Q: Which surface of the target does the binder cover?

A: The target is a VOC family protein from Paracoccaceae. The binder, an antibody Fv, covers a largely nonpolar patch formed by a helix and nearby loops. Every structure and binding outcome here is a computed prediction, not a measurement.

Q: Here is the target: MGIGAPPAPWAMLMAEMMVTDYPVSLGFWTDVLGFAIAFERPAQRLACLVHPDGAQVMIYQRDGDWETGPMEAPFGRGMVVQVYVTDVDAVAARVVAAGLPFYVEPREKWRDWGDRMGGQREFLVQDPDGYLVMVVERIGERPLEG

And the starting Fv: VH: EVQLQESGPSLVKPSQTLSLTCSVTGDSNTYKLWSWIRKFPGNKLEYMGYIFLNDITRYHPSLKSRISITRDTSKNQYYLQLNSVTTEDTATYYCARANLLYWGQGTSVTVSS VL: DIVLTQSPATLSVTPGDSVSLSCRASQSVLSLLHWYQQKSHESPRLLIKYATESASGIPSRFSGSGSGTDFTLSINSVETEDFGMYFCQQLLSFPYTFGGGTKLEIK

How are their residues labelled?

A: H: and L: mark the binder's heavy and light chains, and target residues have no prefix. Numbering is sequential along each chain. Each candidate is built on, and compared with, the best design so far, called the reference.

Q: Do L:L32Q and L:L92Y together improve complementarity at the interface?

A: No, predicted binding worsens greatly. In the reference, L:Leu32 rests on Ala93 and Val96, and L:Leu92 on Pro106, but this candidate cannot be placed reliably. Polar glutamine may suit that surface poorly, or tyrosine may be too large; their effects cannot be separated.

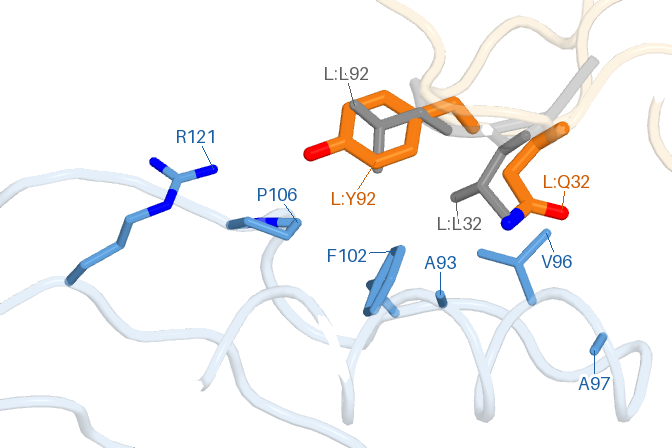
L:L32Q and L:L92Y near Ala93, Val96 and Pro106, with old side chains gray, new ones orange and target residues blue. The close-ups each come from a single predicted structure, whose polar contacts are dashed; the text follows the consensus of the predictions, so the two can differ.

Q: Does L:S93K tighten or loosen the modelled complex?

A: Neither; it is about the same, so serine stays. Its hydrogen bond from CDR-L3 to Glu105 gives way to lysine lying against that glutamate, with no evident gain from the opposite charges.

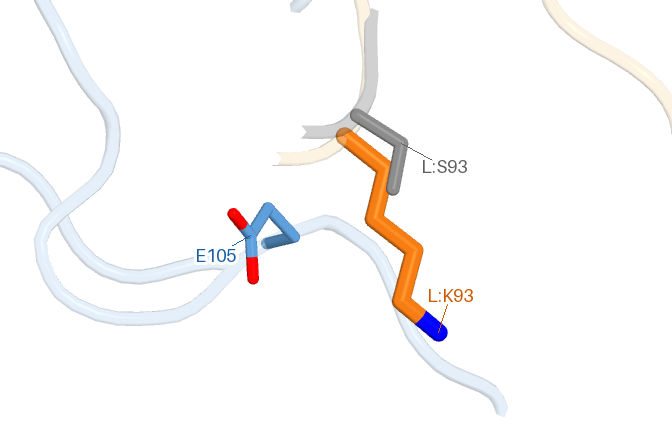
L:S93K beside Glu105.

Q: Is complex formation favoured or disfavoured by H:Y31M?

A: Strongly disfavoured, in the prediction. H:Tyr31 in CDR-H1 nestles among Phe28, Leu100, Gln126, Asp127 and Pro128, and hydrogen-bonds to the Gln126 backbone. With methionine, no dependable binding arrangement emerges, probably because a flexible chain cannot replace the ring and its hydroxyl.

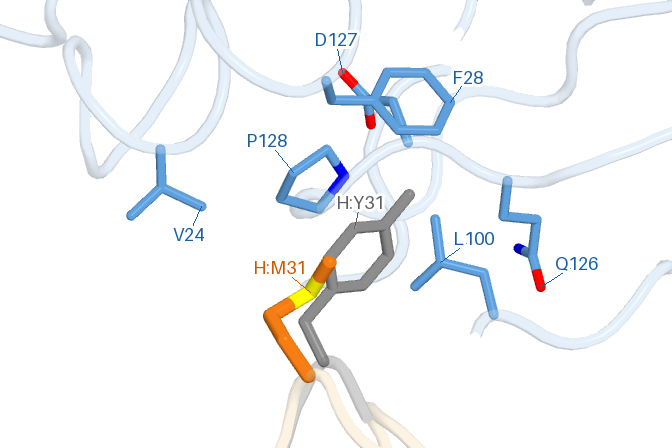
H:Y31M among Phe28, Leu100, Gln126 and Pro128.

Q: Tell me what L:L30R with L:S93K does to affinity.

A: The pair sharply lowers predicted affinity. L:Leu30 in CDR-L1 lies against Asp89 and L:Ser93 bonds to Glu105, whereas the candidate's position is uncertain. Lysine alone is tolerated, so arginine is the likelier cause, despite the nearby acid.

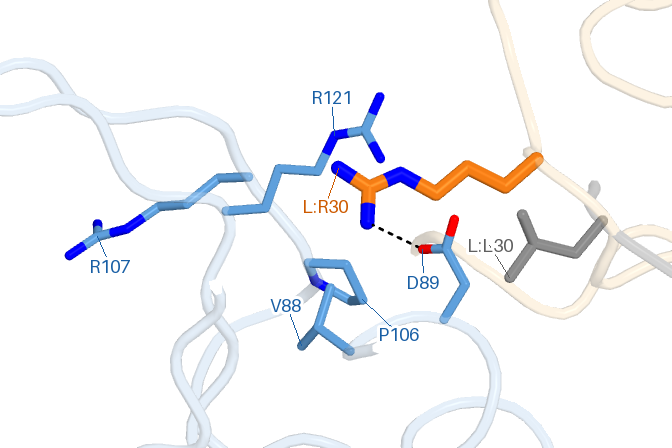
L:L30R near Asp89, Pro106, Arg107 and Arg121.

Q: Does H:A98H improve the fit to the target?

A: No, predicted binding worsens. H:Ala98 in CDR-H3 only grazes Gly99, while histidine presses against it and hydrogen-bonds to its backbone. L:Leu92 also gains contact with Phe102, but H:Leu33 loses its backbone bond to Gly99. The bulky ring may unsettle the local fit.

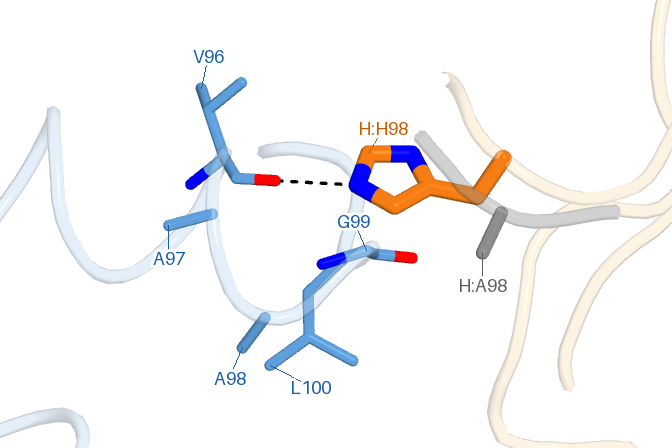
H:A98H beside the target stretch from Val96 to Leu100.

Q: In the model, does L:L30Y tighten or loosen the complex?

A: It loosens the modelled complex considerably. Leucine touches Asp89, but the tyrosine candidate finds no convincing placement. The site may lack room for a larger side chain, which would fit the arginine result too.

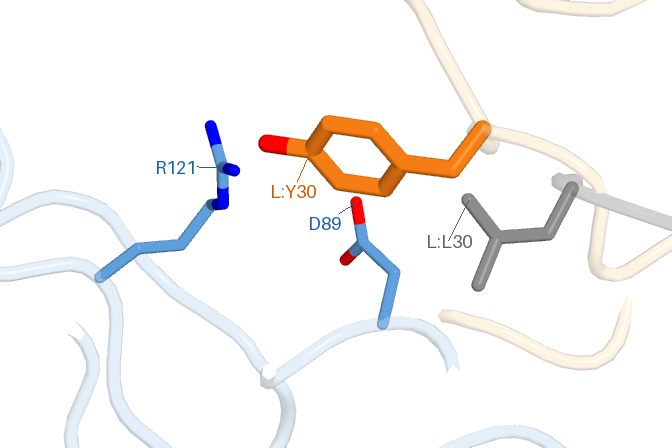
L:L30Y near Asp89 and Arg121.

Q: Is binding favoured or disfavoured by L:L91Y?

A: Heavily disfavoured, as computed. L:Leu91 in CDR-L3 merely brushes Val96, yet tyrosine leaves the docking unresolved. So light a contact does not explain so large a loss.

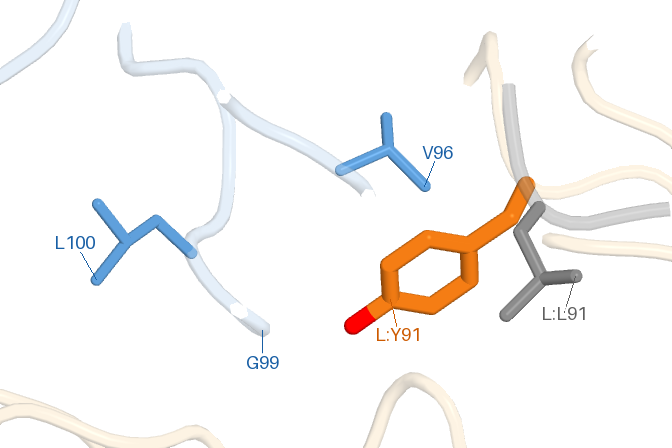
L:L91Y near Val96, Gly99 and Leu100.

Q: What do H:R58N and L:L30V do to affinity?

A: They lower predicted affinity steeply. They remove the CDR-H2 arginine that forms a salt bridge with Glu105 and shorten the side chain against Asp89. No trustworthy arrangement results, and either mutation could be responsible.

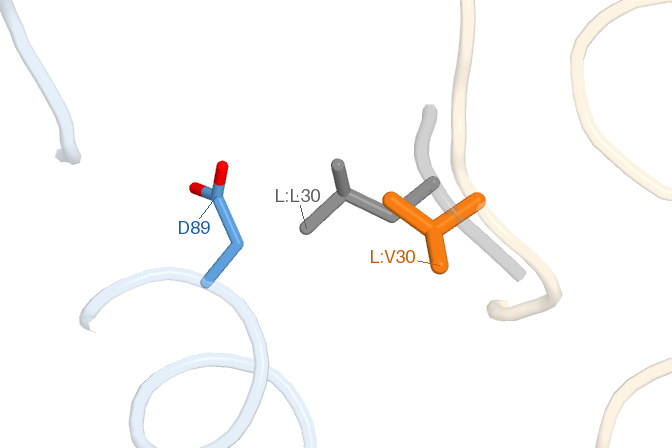
L:L30V beside Asp89.

Q: Does L:Y50R improve complementarity?

A: No, modelled binding worsens. L:Tyr50 in CDR-L2 leans on Ala97, while arginine leaves the binder's placement in doubt. A charge probably suits this nonpolar helix face poorly.

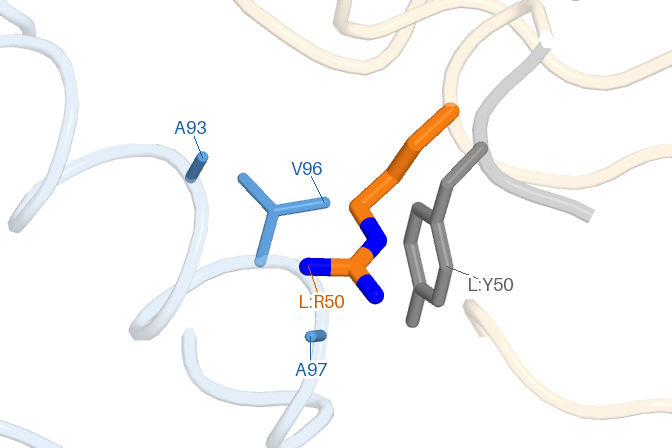
L:Y50R facing Ala93, Val96 and Ala97.

Q: Do H:L33A and H:A98D tighten or loosen the complex?

A: Neither; predicted binding is roughly unchanged, and they are not kept. H:Ala33 retains leucine's contact with Pro101 but loses the backbone bond to Gly99, which H:Asp98, like alanine, only skims. H:Asn99 trades its bond to the Ala97 backbone for contact with Gly99, and L:Ser93 loses its bond to Glu105. Those hydrogen bonds appear dispensable here.

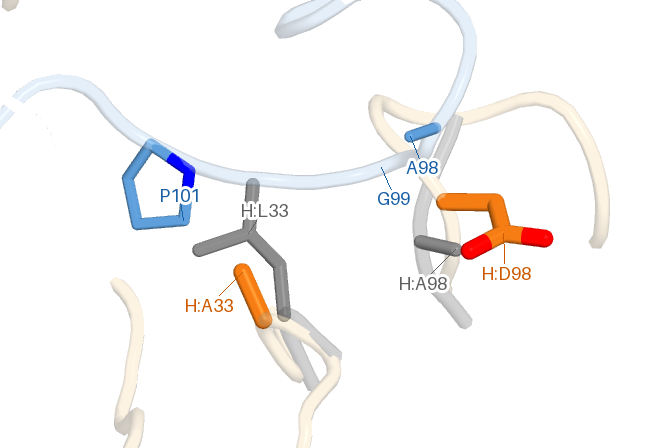
H:L33A and H:A98D near the target's Ala98, Gly99 and Pro101.

Q: Is complex formation favoured or disfavoured by L:L91D?

A: The prediction strongly disfavours it. Replacing leucine at the edge of Val96 again leaves no reliable complex. Since both a large ring and a small acid fail, leucine's shape and nonpolar character may support the surrounding loops.

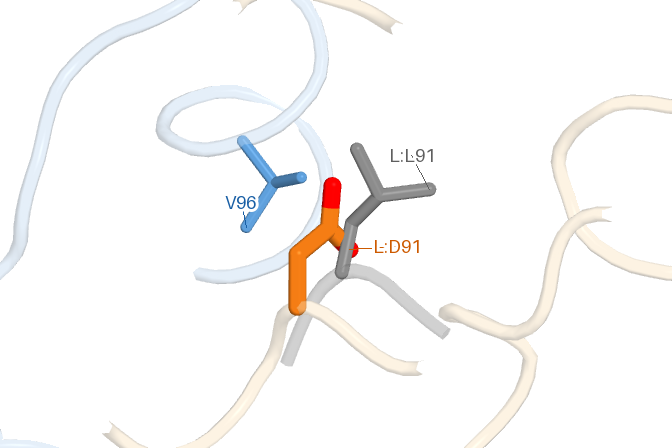
L:L91D beside Val96.

Q: Tell me what H:N54F does to affinity.

A: It raises predicted affinity, and this candidate becomes the reference. Asparagine in CDR-H2 scarcely reaches Ala73 and Pro74. Phenylalanine settles against both, and against Asp129 and Gly130, so its broad ring probably buries loop surface that asparagine leaves open.

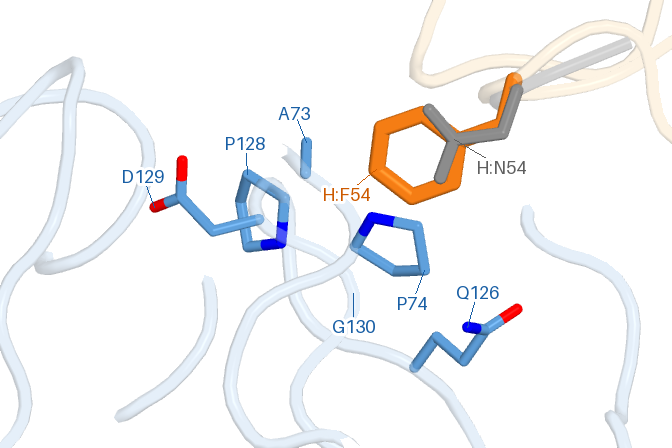
H:N54F among Ala73, Pro74, Asp129 and Gly130.

Q: Do H:R58Y and L:Y50L improve complementarity?

A: Yes, predicted binding improves, and both join H:N54F in the reference. The salt bridge to Glu105 disappears, and H:Tyr58 makes no lasting target contact. L:Leu50 sits on Ala93 and Val96, whereas tyrosine meets Ala97. L:Leu30 also gains Pro106, and L:Leu32 gains Phe102. The light chain seems better seated, though this pair alone cannot assign the credit.

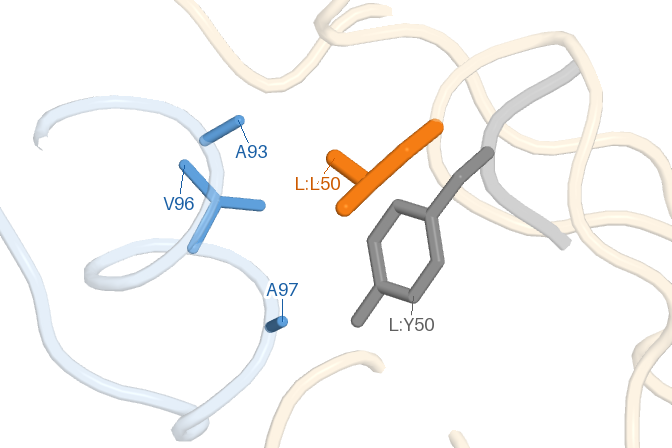
L:Y50L facing Ala93, Val96 and Ala97.

Q: Does the reversal L:L50Y tighten or loosen the complex?

A: It greatly loosens the modelled complex, so leucine stays. Tyrosine returns to Ala97 in place of Ala93 and Val96, while L:Leu30 loses Pro106 and L:Leu32 loses Phe102. Because H:Tyr58 remains, this isolates the value of L:Leu50, whose smaller nonpolar side chain probably lets its neighbours approach the target.

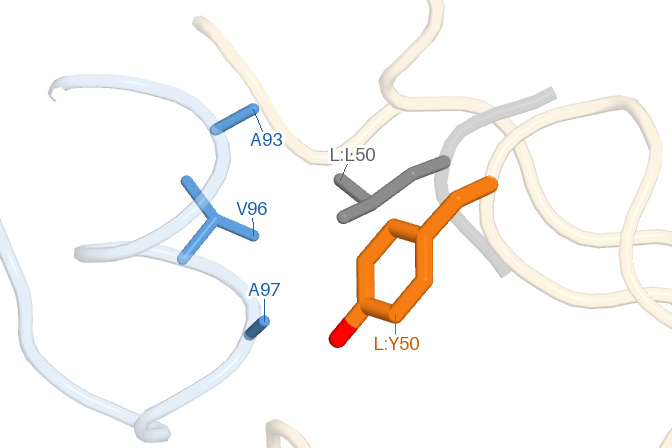
L:L50Y facing Ala93, Val96 and Ala97.

Q: Is binding favoured or disfavoured by H:L33F with H:N99F?

A: Disfavoured, according to the prediction. Both rings contact Gly99, Leu100 and Pro101, H:Phe99 also meets Val96, and H:Ala98 closes on Gly99. However, H:Leu33's hydrogen bond to the Gly99 backbone is lost, as is H:Asn99's, which in this reference goes to the Val96 backbone. Crowding or unpaired backbone groups may outweigh the added packing.

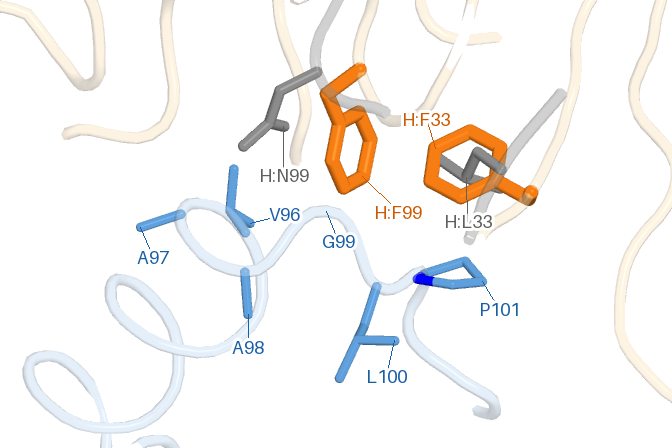
H:L33F and H:N99F along the target stretch from Val96 to Pro101.

Q: Which design is best overall?

A: The one carrying H:N54F, H:R58Y and L:Y50L, predicted to bind far better than the start, with a confidently modelled interface: VH: EVQLQESGPSLVKPSQTLSLTCSVTGDSNTYKLWSWIRKFPGNKLEYMGYIFLFDITYYHPSLKSRISITRDTSKNQYYLQLNSVTTEDTATYYCARANLLYWGQGTSVTVSS VL: DIVLTQSPATLSVTPGDSVSLSCRASQSVLSLLHWYQQKSHESPRLLIKLATESASGIPSRFSGSGSGTDFTLSINSVETEDFGMYFCQQLLSFPYTFGGGTKLEIK

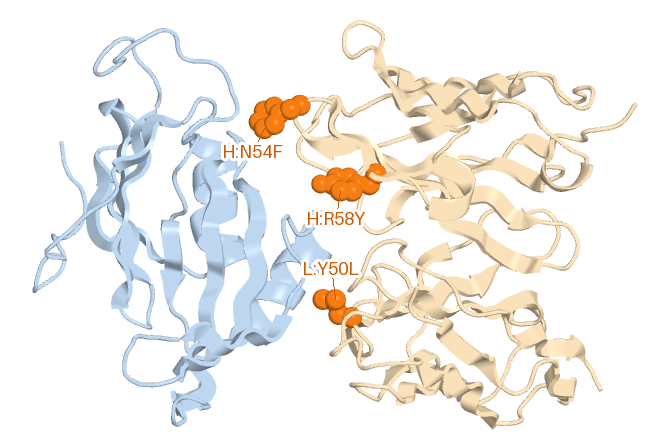
The whole final complex, with the target pale blue, the binder pale orange, and H:N54F, H:R58Y and L:Y50L as orange spheres.

Q: What does this target want from a binder?

A: The predictions favour aromatic rings on the heavy chain: H:Tyr31 against Phe28, Leu100 and the Gln126 backbone, and H:Phe54 across Ala73, Pro74, Asp129 and Gly130. H:Tyr50 and H:Phe52 cover Pro101, though no candidate varies them.

On the light chain they favour leucines: L:Leu50 and L:Leu32 on Ala93 and Val96, L:Leu91 on Val96, and L:Leu30 and L:Leu92 on Pro106. The evidence for L:Leu32 and L:Leu92 comes only from changing them together. The salt bridge to Glu105 is not required.

They disfavour methionine in place of H:Tyr31, tyrosine or the charged residues tried at L:30, L:50 and L:91, and added rings around the target's Gly99, where more contact comes with weaker predicted binding.